Designing a minibinder for a CoA-binding domain-containing protein

We begin with a helical minibinder of 92 residues, which lays its third and fourth helices against a CoA-binding domain-containing protein from Saccharomycetales.

The target sequence, possibly a single domain, is: MKQNLKAFFSPKTLYFVCGKVYKDTSYANRIVHWFVQHKLPVIPITPSNGIVDLQLDSITKKETKLTHLDIFSSINDALTEVNEQNLIRNFDSISVCFVTRPIITLGILKELPSITSSFKLPINSCWFQPGSWNMDCIKYSEKVLQLGEEKTINDCVLVNGSANYCKSEYGELGLKKLKTQN

The starting binder is: MKKKEFLEKVKKELDEIKEKFPNPKISKLIDNFYDTIKKDLLSDKLSLEKLGIYVSELILDLQENDDDALNKKALKFMDWIFDEFKEYEKEN

This is the structural model for those sequences.
Amino acid sequence: MKQNLKAFFSPKTLYFVCGKVYKDTSYANRIVHWFVQHKLPVIPITPSNGIVDLQLDSITKKETKLTHLDIFSSINDALTEVNEQNLIRNFDSISVCFVTRPIITLGILKELPSITSSFKLPINSCWFQPGSWNMDCIKYSEKVLQLGEEKTINDCVLVNGSANYCKSEYGELGLKKLKTQN
Amino acid sequence: MKKKEFLEKVKKELDEIKEKFPNPKISKLIDNFYDTIKKDLLSDKLSLEKLGIYVSELILDLQENDDDALNKKALKFMDWIFDEFKEYEKEN
Repeated sequence: MKQNLKAFFSPKTLYFVCGKVYKDTSYANRIVHWFVQHKLPVIPITPSNGIVDLQLDSITKKETKLTHLDIFSSINDALTEVNEQNLIRNFDSISVCFVTRPIITLGILKELPSITSSFKLPINSCWFQPGSWNMDCIKYSEKVLQLGEEKTINDCVLVNGSANYCKSEYGELGLKKLKTQN
Repeated sequence: MKKKEFLEKVKKELDEIKEKFPNPKISKLIDNFYDTIKKDLLSDKLSLEKLGIYVSELILDLQENDDDALNKKALKFMDWIFDEFKEYEKEN
């Protein structure tokens, strides 16, 4: 096995979760809560506006004073806001967790080279929740994004995330500034 | 617990979902999941990592039906089967 789950996490990484994050009963929503519970700076992504309500989950409610996370329609839109808020320099990389169908996943992957070039933020790793990828997604991540087998992860963050994450320098504090500076 | 006992518990939980949500598409997804789990367990190829893969695929497939009650039950099933498989592994 060549994948390294620890490669997805670093102290100055900004995380994105792509999926039906707005639905409180969805798998993607539960994964966003996992990042918040571990104090990782996470931005939920779906092609719609809305929020992730952090007060609906009793564990999350105990772990943060935030009431919600704003959803962005794309990673580009999210990074544009992070940059305009003068927060982008807090981060030295991004990591993306996919909870989308493979066709949607591939579309997002294809956007990443131009996004990372525009914001000068390398991709640390791509994490594909099972069901979120096909071989085109894996090959794109390994070869085009040049993440290789090590940083192209196919696993469940709810099963193996907690044993592999590392503490963020910016935790939820960075997320608070992003939201409160509007 | 033994392989047969684990499989019987899983099938019972899945049958309850199929009964509550009587849709041929849902039943097919659930049956395919069960067959996959059974095959890997009986050949000693099922791990927590692989179970996570199979359960995640099932949940994503079931979400296409846009049924909040189904989605909630599917997430509870995920929690239950992870705990149950961890107990199985402790004894084997």

Binder helix 3 runs across the target's Pro130 and Tyr27, and helix 4 also reaches that tyrosine. At one edge, binder Leu48 and Phe82 rest on target Val159. Elsewhere, acidic binder residues pair with the target's Lys20, Lys23, Arg30 and Arg101.

Every structure here, and every verdict on binding, is computed rather than measured. We build each variant on the best design so far, the reference, and keep its mutations only if it does better.

Our model estimates that I59L greatly boosts binding. Both side chains lie against target Tyr27 from helix 3, but binder Ser56 now hydrogen-bonds to the backbone of target Pro130, and binder Met78 reaches target Arg30. Leucine suits a helix better than isoleucine and may help the whole face settle. This becomes the reference.

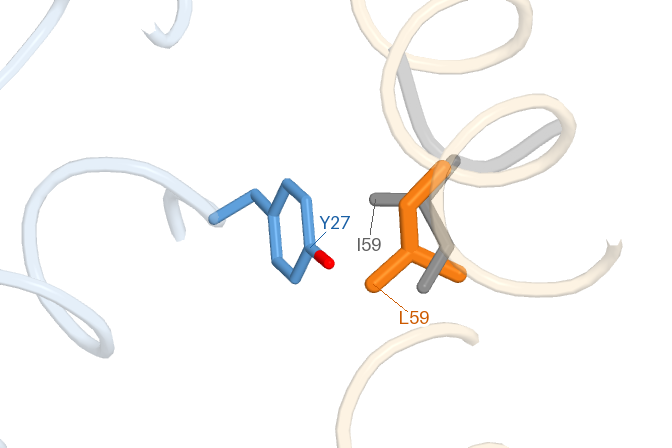
I59L beside target Tyr27, with the old side chain in gray, the new one in orange and the target in blue. Here and below, any dashes link polar atoms that lie close in one sampled model; the text counts only contacts that most of the models share.

With D61L, binding is expected to fall sharply. Neither the reference's aspartate nor the leucine holds a steady target contact from this helix 3 position, so the cause is unclear. It may be indirect, since binder Ser56 loses its new hydrogen bond and binder Leu60 leaves target Tyr27.

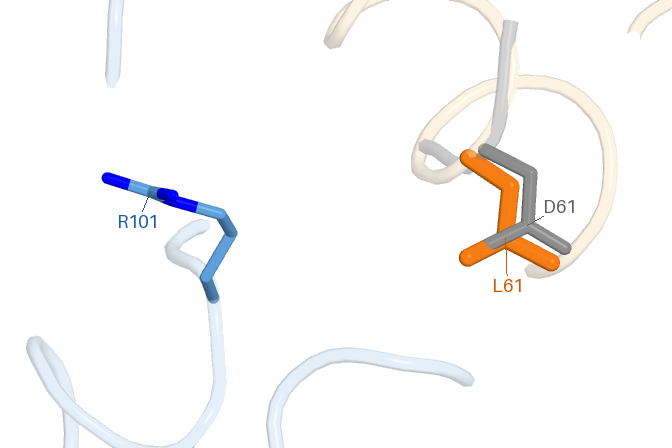
D61L, shown with target Arg101.

For binding to the target, Q63D is predicted to be neutral. Late in helix 3, the glutamine touches target Ser26 and hydrogen-bonds to the Tyr27 backbone. Aspartate exchanges these for a salt bridge and a backbone hydrogen bond with target Lys20, apparently an even trade. The reference stands.

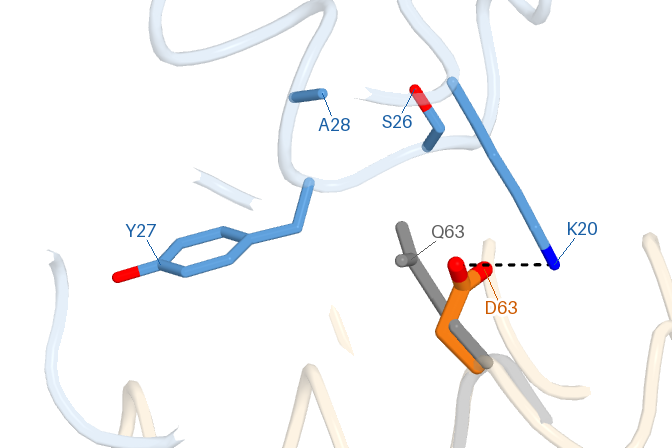
Q63D among target Lys20, Ser26, Tyr27 and Ala28.

It seems from the prediction that Q63D/N71S/W80F binds more strongly than the reference. This time Asp63 keeps the glutamine's contacts while adding the backbone hydrogen bond to target Lys20, which also pairs with binder Glu64. In helix 4, Ser71 touches target Thr25 as asparagine did, and neither residue at 80 steadily meets the target. We cannot credit any single mutation, and all three pass into the new reference.

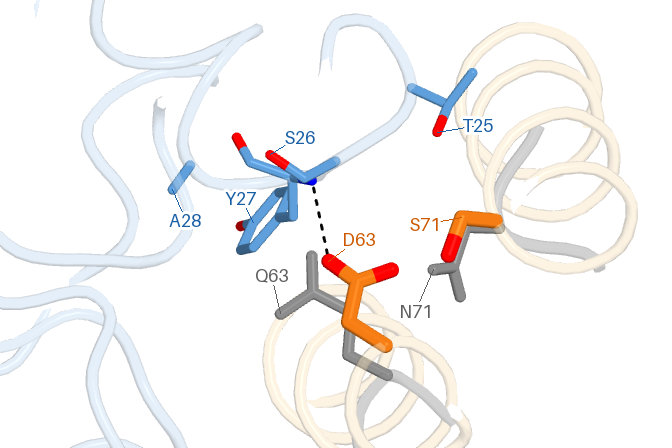
Q63D and N71S with target Thr25, Ser26, Tyr27 and Ala28.

Our model estimates that E13Q/I37V/I53T diminishes binding. Positions 13 and 37, in the first two helices, have no stable contact with the target before or after. In helix 3, threonine still meets target Pro130 but offers less nonpolar surface than isoleucine. That may contribute, though the other mutations could affect the fold.

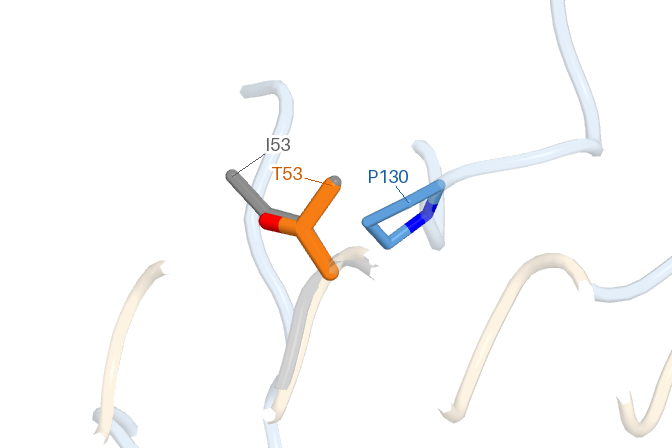
I53T next to target Pro130.

Once we introduce S56I/E57V/D63L, binding is expected to drop far below the reference. These helix 3 mutations remove polar side chains from positions that contact target Tyr27, Pro130 and Lys20. The variant cannot be placed reliably on the target, so we have no new contacts to interpret.

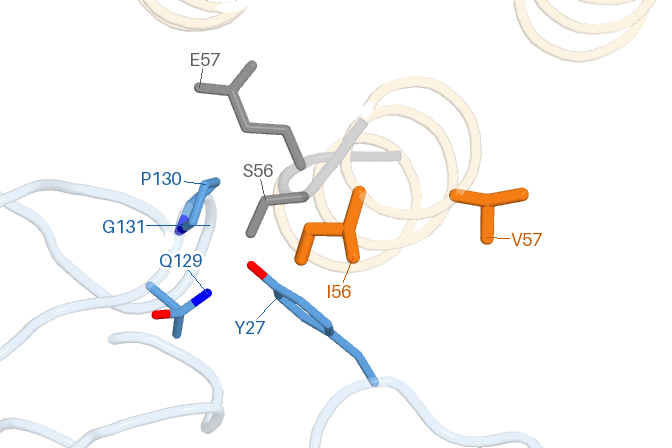
S56I and E57V with target Tyr27, Gln129, Pro130 and Gly131.

For predicted binding, I53T/S56D/L60F is highly detrimental. Along helix 3, Thr53 only grazes target Pro130, and Phe60 exchanges leucine's contact with target Ser132 for Thr100 and Arg101. Asp56 still hydrogen-bonds to target Tyr27 but loses the bond to the Pro130 backbone. That is plausible chemistry: serine can donate a hydrogen bond to a carbonyl, and a charged aspartate cannot.

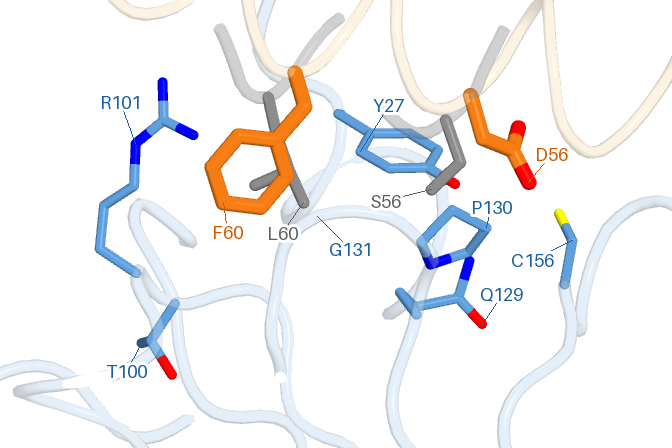
L60F and S56D amid target Tyr27, Thr100, Arg101, Pro130 and Cys156.

The E57M/L75I/F82L variant seems, as modelled, to bind much less strongly. Met57 and Leu82 keep their respective target partners, Pro130 and Val159. In helix 4, however, Ile75 loses leucine's contacts with target Thr25 and Ser26, and polar links from binder Ser56 and Glu64 also disappear. The cost may be spread across the interface.

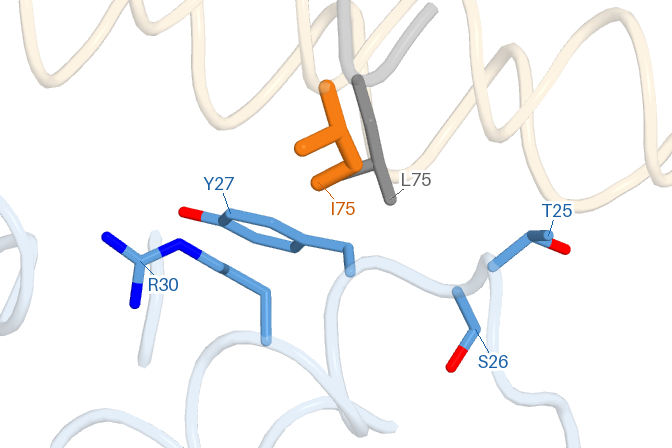
L75I with target Thr25, Ser26, Tyr27 and Arg30.

Our model estimates that I53S alone weakens binding. Serine still touches target Pro130, so the partner is unchanged. Presumably a small hydroxyl side chain covers the nonpolar proline ring less well than isoleucine, which also fits the threonine variants.

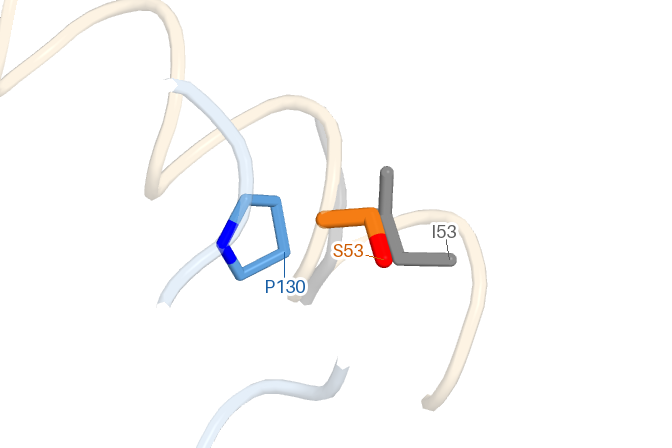
I53S beside target Pro130.

With I53P, binding is expected to decrease steeply. The contact with target Pro130 survives, but binder Glu64 loses target Lys20 and binder Leu75 loses target Tyr27. Proline lacks the backbone hydrogen that a helix relies on, so it may distort helix 3 and disturb distant contacts.

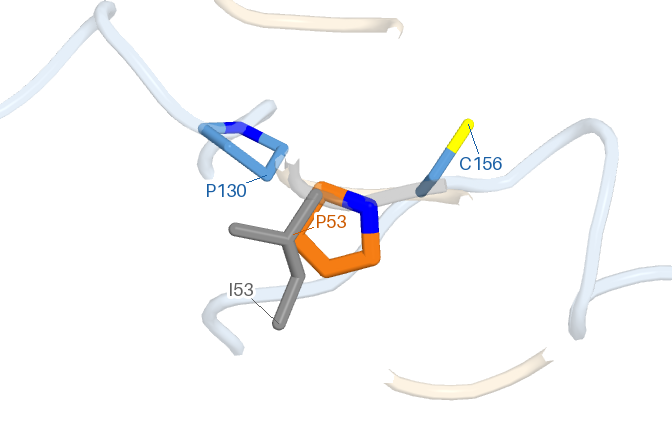
I53P with target Pro130 and Cys156.

E64F/D66L/S71A is computed to be very harmful to binding. Glu64, at the end of helix 3, and Asp66, in the following loop, both pair with target Lys20, and Asp66 also with Lys23. Their replacements still touch the target but cannot form salt bridges, while Ala71 stays on target Thr25. Lost charge pairing is the likeliest explanation, though it is not isolated here.

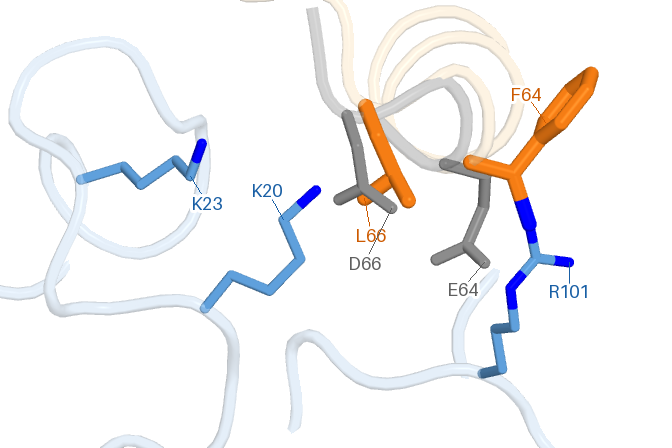
E64F and D66L with target Lys20, Lys23 and Arg101.

It appears from the model that S56W binds far less strongly than the reference. Serine sits against target Tyr27 and Pro130 and hydrogen-bonds to both. With tryptophan, no trustworthy arrangement of the complex emerges, perhaps because there is no room for its large ring system.

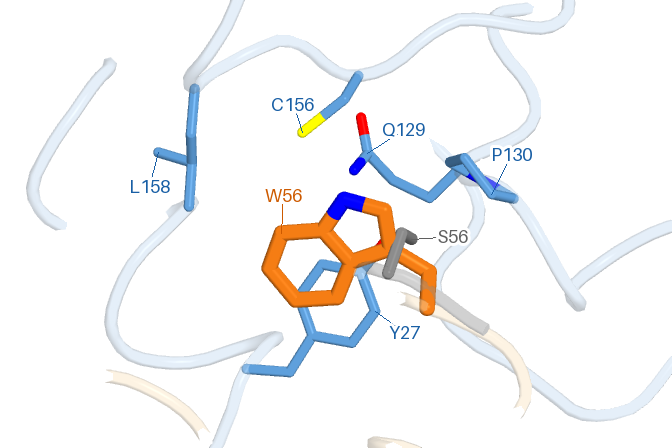
S56W with target Tyr27, Gln129, Pro130, Cys156 and Leu158.

Our model estimates that G52I greatly reduces binding. This helix 3 glycine only brushes target Cys156 and Val159. Isoleucine presses against both, but binder Leu48 comes off Val159. The added side chain may act as a wedge where the helix needs to lie close.

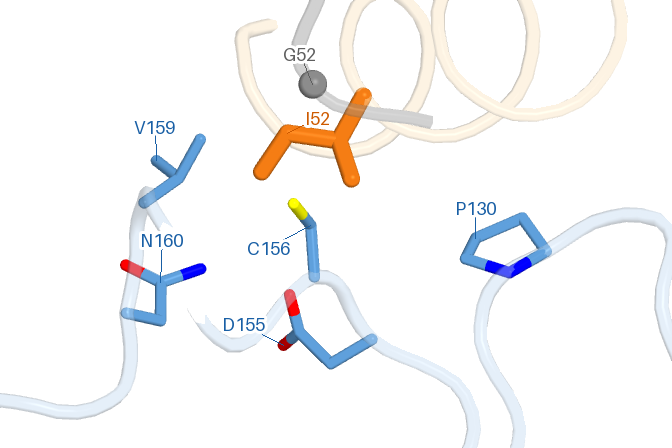
G52I facing target Pro130, Cys156 and Val159.

Once we make L75D, binding is expected to decrease. From helix 4, leucine spans target Thr25, Ser26, Tyr27 and Arg30, whereas aspartate makes only a salt bridge with Arg30. The charge pair apparently does not repay the lost packing.

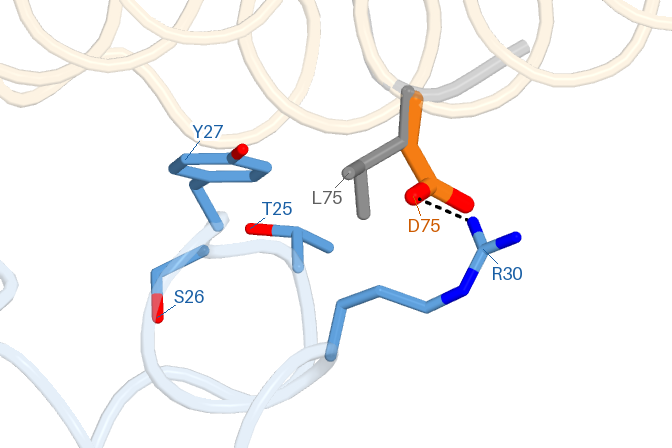
L75D among target Thr25, Ser26, Tyr27 and Arg30.

For predicted binding, G52L is severely detrimental. Leucine reaches target Pro130, Cys156 and Val159, yet binder Leu48 again loses Val159, and binder Ser56 loses its bond to the Pro130 backbone. Both bulky replacements suggest that glycine's value here is its small size.

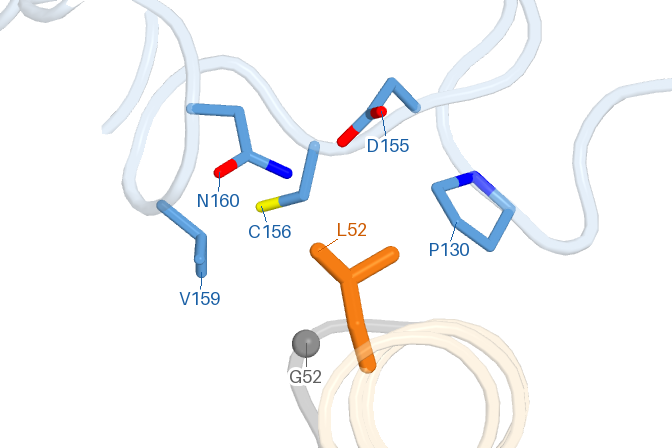
G52L with target Pro130, Cys156 and Val159.

The E57D variant seems, by computation, to bind less strongly. Aspartate keeps glutamate's contact with target Pro130 and even adds a hydrogen bond to the backbone of target Gly131. The contacts do not explain this result, though aspartate's lower helix propensity might.

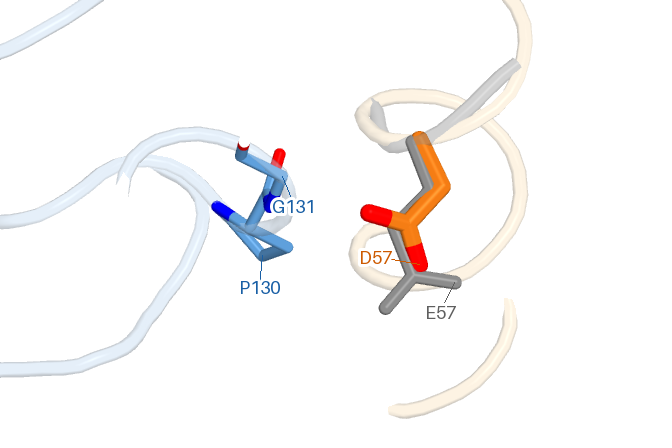
E57D beside target Pro130 and Gly131.

Our model estimates that D68N/K72S/D79Q cuts binding sharply. In helix 4, turning the acids at 68 and 79 into amides removes salt bridges to target Lys23 and Arg30, while Ser72 touches target Thr25 as lysine did. Charge pairing again looks important, although we cannot separate the three mutations.

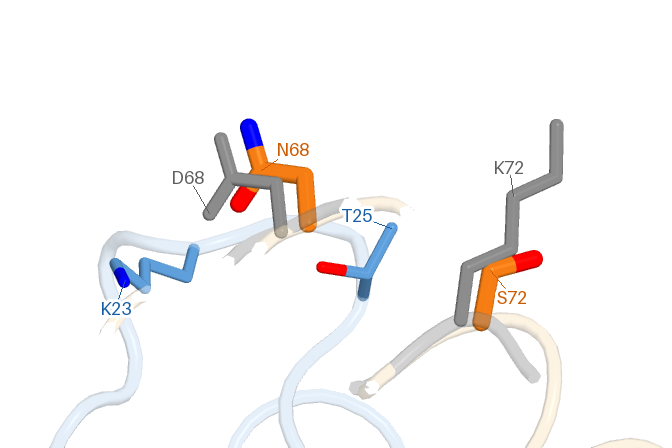
D68N and K72S with target Lys23 and Thr25.

With S71A/M78D/F82M, binding is expected to fall far below the reference. In helix 4, Ala71 stays on target Thr25, but Asp78 trades methionine's packing against target Tyr27, Arg30 and Leu158 for a salt bridge to Arg30. Met82 scarcely reaches target Val159, where phenylalanine rested. As at position 75, a new charge pair probably cannot replace nonpolar contact.

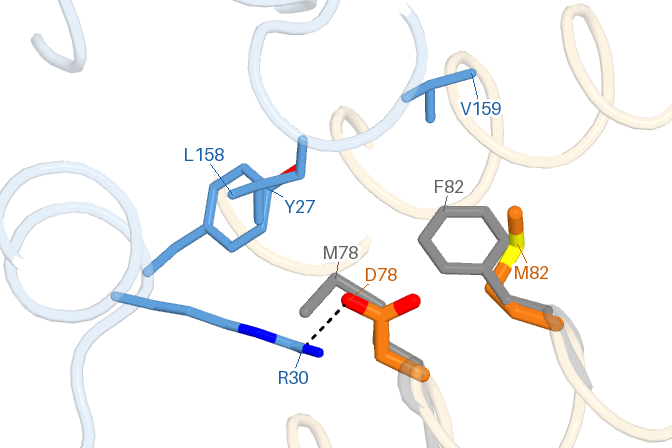
M78D and F82M with target Tyr27, Arg30, Leu158 and Val159.

The best design overall carries I59L/Q63D/N71S/W80F. It is predicted to bind far better than the start, with a confidently modelled interface.

Its sequence is: MKKKEFLEKVKKELDEIKEKFPNPKISKLIDNFYDTIKKDLLSDKLSLEKLGIYVSELLLDLDENDDDALSKKALKFMDFIFDEFKEYEKEN

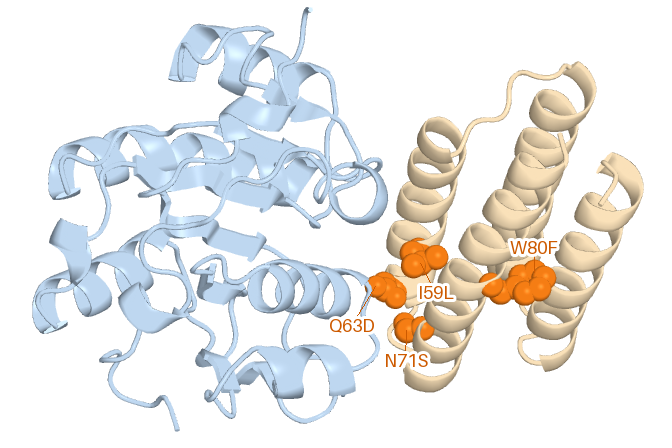
The final complex, with the target in pale blue, the binder in pale orange and the side chains that differ from the start as orange spheres.

So what does this target want? The predictions favor a close-fitting, largely nonpolar center. Around target Tyr27, that means binder leucines at 59 and 75 and methionine at 78. Target Pro130 is best served by isoleucine at 53, glutamate at 57 and a small hydrogen-bond donor, serine, at 56. Near target Val159, glycine at 52 appears to let binder Leu48 make contact alongside Phe82.

Around that center, the predictions favor binder acids at 61, 64, 66, 68 and 79, facing the target's lysines and arginines, although most of that evidence comes from combined mutations. Binder Asp63, Ser71 and Phe80 are favored as a set. The predictions advise against bulk at 52 or 56, proline or small polar residues at 53, stripping charge from the rim, and giving up broad nonpolar packing for a salt bridge.